The site on this target, a DUF3237 domain-containing protein from Alphaproteobacteria, posed a problem of mixed chemistry. It consisted largely of β-strands, where glycines and alanines left backbone accessible among hydrophobic, amide and charged side chains. A nanobody had to cover the nonpolar patches without stranding the polar groups beside them.

Target sequence: MKRILKISFLLLIINNFSFADGHALPKSGTIKYVTGFQFNMTPSEPQSEGWNIMLGKAIGATFNVDGGGPLHEGRAMCGATLVVSEEVNTFNGNCYFGDKDGDRIFTSFTGSPITNSGENIIIGGTGKYRGISGKGPWECDGTKPGDHGAFNCRQTLTYKIN

Starting nanobody: QVQLVESGGGLVQAGGSLRLSCAASGNISNMILDGWYRQTPGSQRELVATIYPGDSSYAGNTNYVDSVKGRFTISGDNAKNTVYLQMSSLKPEDTAVYYCNLVTFSFRKFGFGFYWGQGTQVTVSS

Backbone model:
């Protein structure tokens, strides 16, 4: 019996180290993160009466504001459609935001290029994010003439995982 | 302060090759994304290729604009703080000023840095 208890204690220690290695994600919570993007807009064909549709691709890197945890030191990619006229400006698309380990949250976003803000809706995830749902706001710095599509964003996701 | 210097541009015949280099100097912390862009007169700057730094080399994920896939290769040398664009099978449509871009992140200030080189001309004659 004493030898069996010593083996069980060693197994518990080993298991605790393995499970304590930071793979646990709360089943609900809030992730606050920033993303630095390089964005390129490919002009589409001119449309009738001053309306245009433009397509964009953004490549980025994510950092959690806590200096660790979900979406820290990860990658990001977005595809977007911008519809513009004198009266209407819409910005819509899809992104993923990731971790250093390659797990990802996939989103659908809406917003305005006038306010540089909008909403992300979580549409799925991989790895530790499997089964994730939720949403939250995004806000980006406006681009400057010398930035040539480089900009940063601040995002919050309030999420649940079933 | 970070400075980027491009080199390796020039005049080349269609079907030829060039290798662009971008050397970064100064207080470089946490390089997180390198890129090459190009621009023709009267147009906005177009993203050409990006690379995320890898563990021991720039063997990490890369991204390319469709018009250059299979012809251009982005790579890097972390020890030299240098990123390369190998251009092959060059076409007249590739004629542009090529700029490198570096994105950094500072944990101390919790913010991004965006840096650009001065550009190098690539001219592809038919």
């Amino acid at each position: 019996m004493k030898r069996i208890l010593k083996i069980s204690f060693l197994l518990l220690i080993i298991n605790n180290f393995s499970f304590a290695d930071g793979h646990a994600l709360p089943k609900s919570g809030t992730i606050k993160y920033v993303t630095g993007f390089q964005f390129n807009m490919t002009p589409s064909e001119p449309q009738s009466e001053g309306w245009n549709i433009m397509l964009g691709k953004a490549i980025g890197a994510t950092f959690n504001v806590d200096g660790g945890g979900p979406l820290h030191e990860g990658r990001a990619m977005c595809g977007a459609t911008l519809v513009v006229s004198e009266e209407v400006n819409t910005f819509n698309g899809n992104c993923y935001f990731g971790d250093k380990d390659g797990d990802r949250i996939f989103t659908s976003f809406t917003g305005s290029p006038i306010t540089n803000s909008g909403e992300n809706i979580i549409i799925g995830g991989t790895g530790k994010y499997r089964g994730i749902s939720g949403k939250g706001p995004w806000e980006c710095d406006g681009t400057k003439p010398g930035d040539h599509g480089a900009f940063n964003c601040r995002q919050t996701l309030t999420y649940k995982i079933n | 302060q970070v400075q980027l210097v491009e080199s390796g541009g020039g005049l080349v015949q269609a079907g030829g090759s060039l290798r662009l280099s971008c050397a970064a100097s100064g207080n470089i912390s946490n390089m997180i994304l390198d890129g090459w862009y190009r621009q023709t007169p009267g147009s906005q700057r177009e993203l050409v290729a990006t690379i995320y730094p890898g563990d021991s080399s720039y063997a990490g994920n890369t991204n390319y604009v469709d018009s250059v896939k299979g012809r251009f290769t982005i790579s890097g040398d972390n020890a030299k703080n240098t990123v390369y664009l190998q251009m092959s099978s060059l076409k007249p449509e590739d004629t542009a000023v090529y700029y490198c871009n570096l994105v950094t992140f500072s944990f101390r200030k919790f913010g991004f840095g965006f840096y650009w080189g001065q550009g190098t001309q690539v001219t592809v004659s038919s």

Residues are numbered sequentially along each chain, not by an antibody scheme. All structures were computer models, and every effect on binding was predicted from them rather than measured. Each mutant was built from, and compared with, the incumbent, the best design up to that point.

## Mutant 1

The pair p.Leu33Phe/p.Phe112Trp gave a far poorer predicted binder. In CDR1, Leu33 had rested against the target's Gln38 and Ile59, while Phe112 in CDR3 had covered target residues Val34, Thr35, Gly36, Phe63 and Asn152. Both replacements added bulk and may have crowded the interface, but no reliable pose emerged to show this.

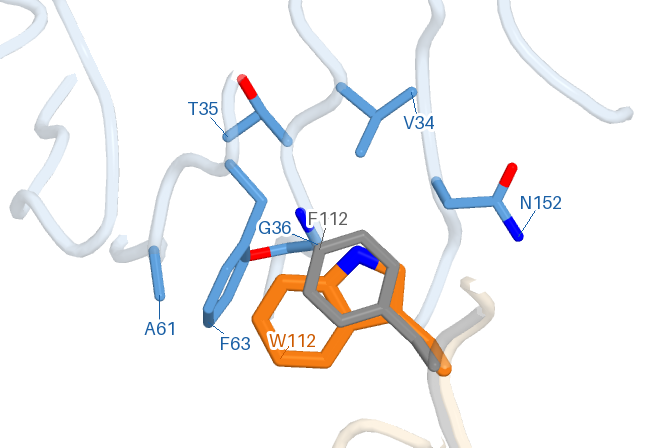
p.Phe112Trp overlaid near target Val34, Gly36 and Phe63, with the old side chain gray, the new one orange and target residues blue. Dashes in these pictures mark polar contacts in a single prediction; some don't hold up in repeat predictions, and the text doesn't count them.

## Mutant 2

With p.Ile32Pro/p.Leu33Ile, the nanobody was a much poorer predicted binder. Its Ile32 had lain against the target's Ala61 and Phe63. Proline restricts the backbone and isoleucine branches close to it, so either could have distorted CDR1; the model could not place the mutant with confidence.

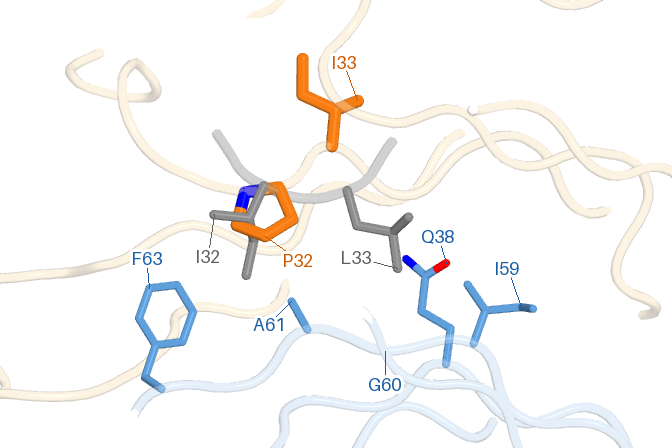
p.Ile32Pro/p.Leu33Ile overlaid near target Gln38, Ile59, Ala61 and Phe63.

## Mutant 3

A far poorer predicted binder came from p.Phe105Leu/p.Phe114Leu, both in CDR3. Phe105 had met the target's Phe63, and Phe114 its Ala150 and Phe151. Leucine kept the hydrophobicity but gave up the flat ring, perhaps at a cost in either position. The binding mode became uncertain.

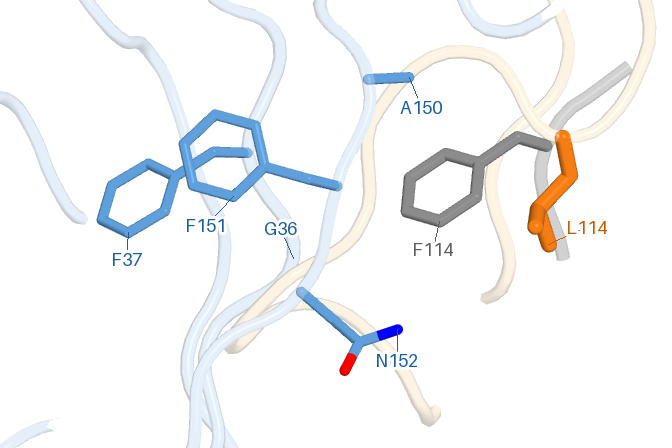
p.Phe114Leu overlaid near target Ala150, Phe151 and Asn152.

## Mutant 4

Combining p.Ile32Phe/p.Phe114Leu made a much poorer predicted binder, with no dependable pose. It put a ring where isoleucine had touched the target's Ala61 and Phe63, and removed the one beside target Phe151. Crowding and lost packing were both plausible, and could not be separated.

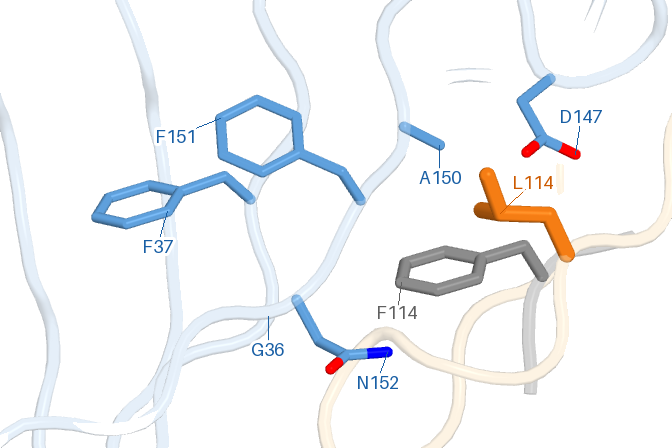
p.Phe114Leu overlaid near target Gly36, Ala150 and Phe151.

## Mutant 5

The double mutant p.Leu33Ile/p.Phe105Tyr was a far poorer predicted binder. One mutation moved a branch point beside the target's Gln38 and Ile59; the other added a hydroxyl to the ring that had touched target Phe63. These small changes left no trustworthy complex, hinting that at least one position needed a close fit.

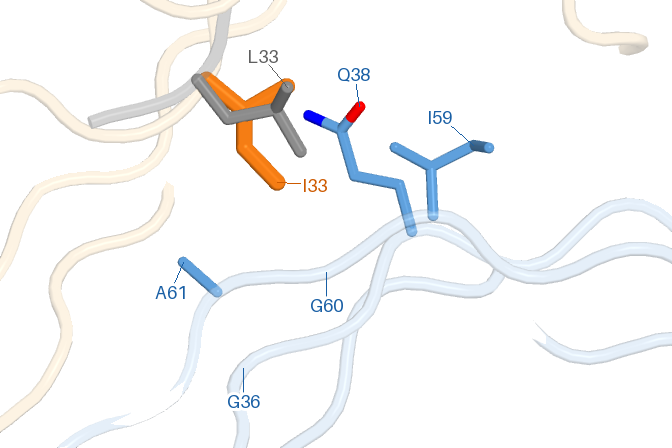
p.Leu33Ile overlaid near target Gln38, Ile59 and Gly60.

## Mutant 6

Introducing p.Thr50Pro/p.Phe110Asn produced a much poorer predicted binder that could not be placed reliably. Thr50 in CDR2 had only grazed the target's Gln38 and Ile59, whereas Phe110 in CDR3 had spanned its Val34, Phe63, Asn64 and Val65. A small amide seemed ill suited to that mostly hydrophobic patch, though proline could also have disturbed the nanobody's fold.

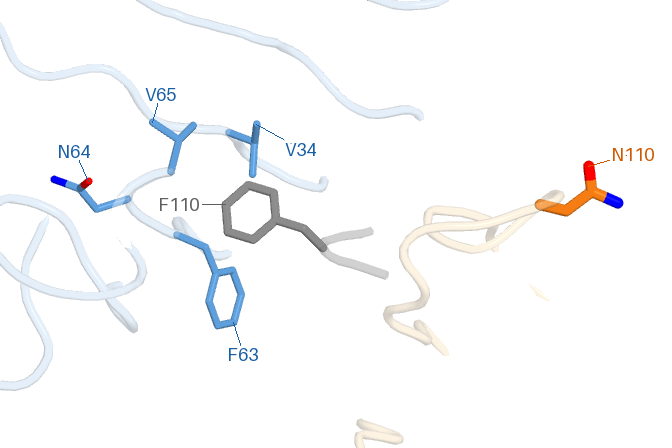
p.Phe110Asn overlaid near target Val34, Phe63, Asn64 and Val65.

## Mutant 7

On its own, p.Phe105Ile yielded a far poorer predicted binder, without a credible pose. The lost ring had contacted the target's Phe63. Since isoleucine is also hydrophobic, phenylalanine's shape probably mattered here.

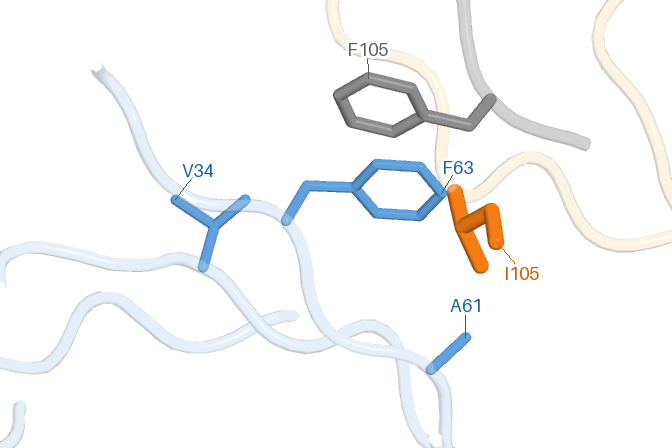
p.Phe105Ile overlaid near target Val34, Ala61 and Phe63.

## Mutant 8

The CDR3 mutation p.Phe107Lys gave a better predicted binder, which became the incumbent. Phe107 had been one of several nanobody side chains on the target's Phe63; lysine instead formed a salt bridge with target Glu73. Charge pairing apparently outweighed one more ring on a well-covered residue. Elsewhere, the nanobody's Thr50 settled against target Gln38, and its Arg45 lost a hydrogen bond to target His148.

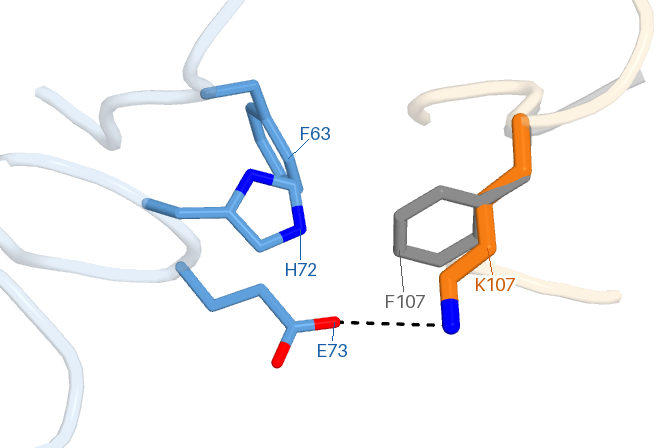
p.Phe107Lys with target Phe63, His72 and Glu73.

## Mutant 9

Adding p.Tyr52Asn to the Lys107 incumbent made a far poorer predicted binder. Tyr52 in CDR2 had lain across the target's Ile59, Gly60 and Arg75 and hydrogen-bonded to the Gly60 backbone. No firm pose remained, and asparagine was probably too short to do both jobs.

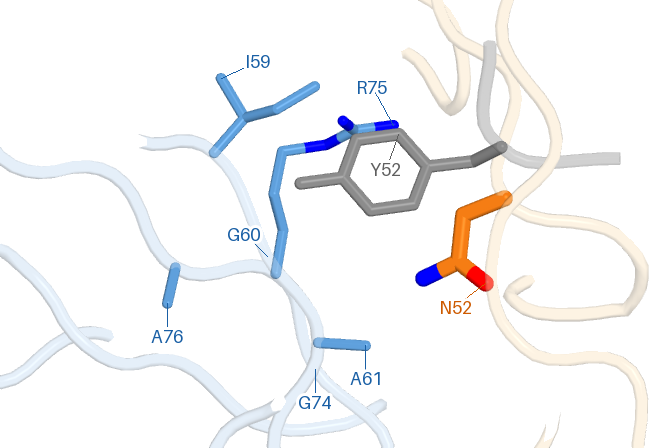
p.Tyr52Asn with target Ile59, Gly60, Arg75 and Ala76.

## Mutant 10

A much poorer predicted binder resulted from p.Tyr52Asp. Aspartate might have paired with the target's Arg75, but no convincing complex formed. As with asparagine, losing tyrosine's reach and its packing over target Ile59 and Gly60 was the likely cost.

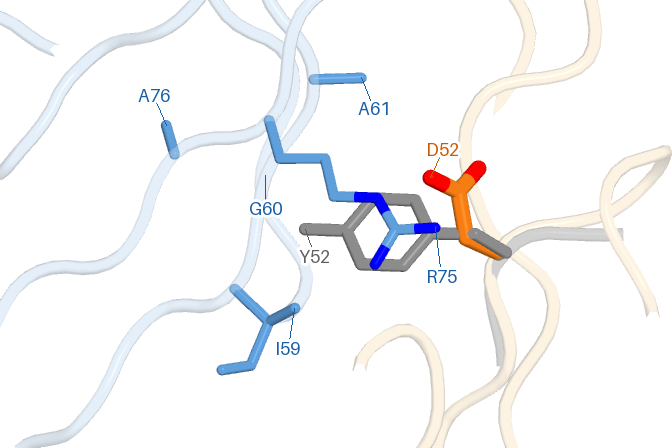
p.Tyr52Asp overlaid near target Ile59, Gly60 and Arg75.

## Mutant 11

Together, p.Thr50Asn/p.Asn101Leu made a far poorer predicted binder. Thr50 had leaned on the target's Gln38 and Ile59, and Asn101 in CDR3 had touched and hydrogen-bonded to the same glutamine. Leucine's side chain could not form that bond, but with two changes and an unresolved pose, the contacts did not identify the cause.

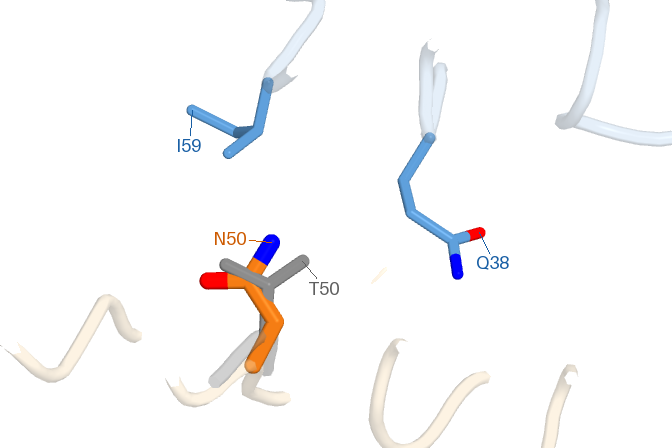
p.Thr50Asn overlaid near target Gln38 and Ile59.

## Mutant 12

Tested alone, p.Phe114Leu was a much poorer predicted binder, with no settled pose. The incumbent's ring had covered the target's Ala150, Phe151 and Asn152, a surface leucine presumably could not match. This mutation might therefore have sufficed to undermine mutants 3 and 4, leaving its partners there unjudged.

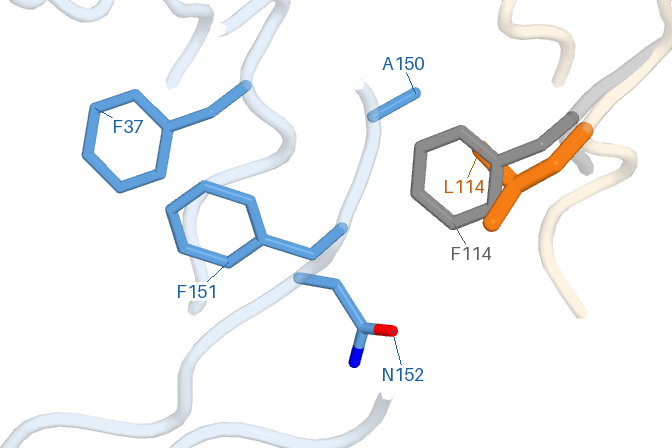
p.Phe114Leu overlaid near target Phe37, Ala150, Phe151 and Asn152.

## Mutant 13

The single mutation p.Leu33Thr left a far poorer predicted binder. Leu33 had contacted the target's Gln38, Ile59 and Gly60, with a backbone hydrogen bond to Gln38. The pose became unreliable, perhaps because threonine was shorter and more polar. With the less direct evidence from phenylalanine and isoleucine, this suggested a preference for leucine's size and shape.

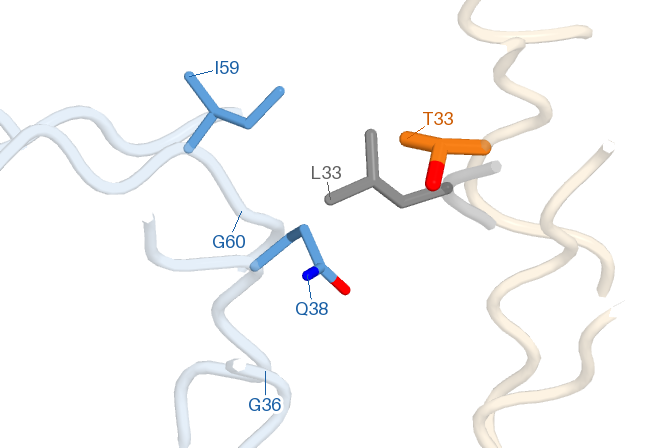
p.Leu33Thr with target Gly36, Gln38, Ile59 and Gly60.

## Mutant 14

The pair p.Tyr58Asp/p.Asn101Phe produced a better predicted binder and replaced the incumbent. Tyr58 in CDR2 had made no lasting target contact. Asp58 formed a salt bridge with the target's Arg104, lay against its Arg75 and Gly102, and made a backbone hydrogen bond to Arg75. Phe101 gave up asparagine's hydrogen bond to target Gln38 but still packed there, so that bond was dispensable in this setting.

The nanobody's Leu33, Tyr37 and Thr50 stopped packing against Gln38. Its Tyr37 gained contact and a hydrogen bond with target His148, and its Arg45 bonded to the backbone of target Phe39. An acid beside two arginines offered an appealing explanation, but neither mutation was tested alone.

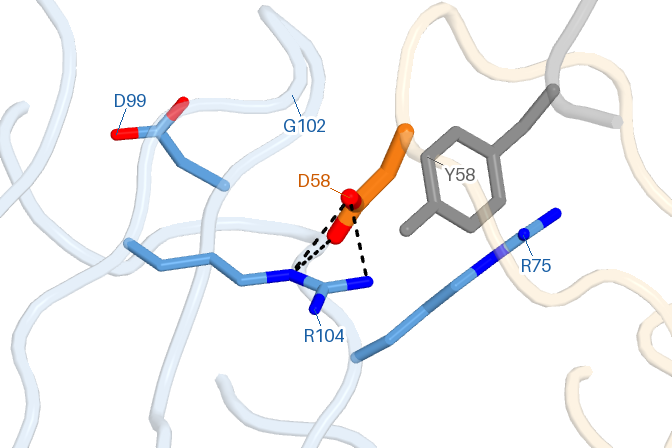
p.Tyr58Asp with target Arg75, Gly102 and Arg104, the old binder overlaid on the new pose.

## Mutant 15

Built on that incumbent, p.Tyr52His/p.Phe114Met was a far poorer predicted binder of uncertain pose. Tyr52 had packed as before, bonding to the backbone of target Gly60 and Ala76, while Phe114 had covered target Gly36, Ala150, Phe151 and Asn152. Histidine's shorter reach and methionine's lack of a ring were both plausible liabilities.

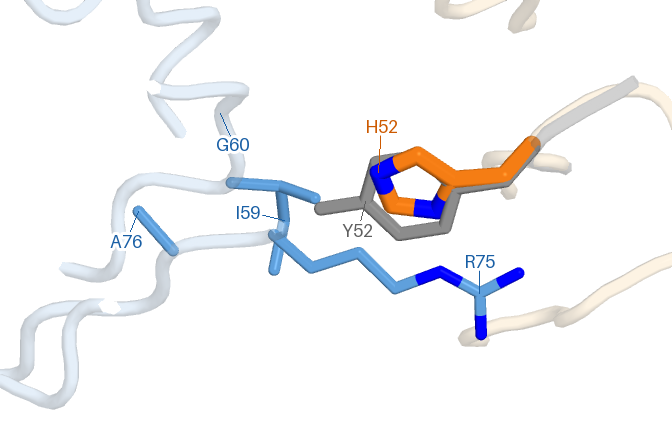
p.Tyr52His overlaid near target Ile59, Gly60, Arg75 and Ala76.

## What the target favored

The best design was mutant 14, carrying p.Tyr58Asp/p.Asn101Phe/p.Phe107Lys. It was a far better predicted binder than the starting nanobody, with a confidently modelled interface.

Final nanobody: QVQLVESGGGLVQAGGSLRLSCAASGNISNMILDGWYRQTPGSQRELVATIYPGDSSDAGNTNYVDSVKGRFTISGDNAKNTVYLQMSSLKPEDTAVYYCFLVTFSKRKFGFGFYWGQGTQVTVSS

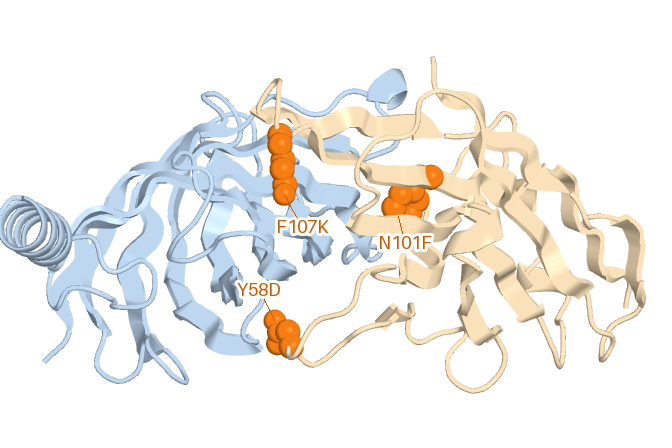
The final complex, with the target pale blue, the binder pale orange and the side chains that differ from the start as orange spheres.

The predictions favored an aromatic core with complementary charges around it. Single mutations supported keeping the binder's Tyr52 over target Ile59, Gly60 and Arg75, Leu33 beside target Ile59, Phe105 on target Phe63, and Phe114 on target Ala150 and Phe151. The binder's Ile32, Phe110 and Phe112 completed the cover around Phe63, though each was changed only in a pair. Its framework residues Tyr37, Arg45 and Trp116 held target His148.

At the margins, the models favored lysine at binder position 107 for target Glu73 and, as a pair, aspartate at 58 for target Arg104 with phenylalanine at 101 against target Gln38. They argued against short polar side chains at binder positions 33 and 52, and against aliphatic substitutes for the rings at 105 and 114.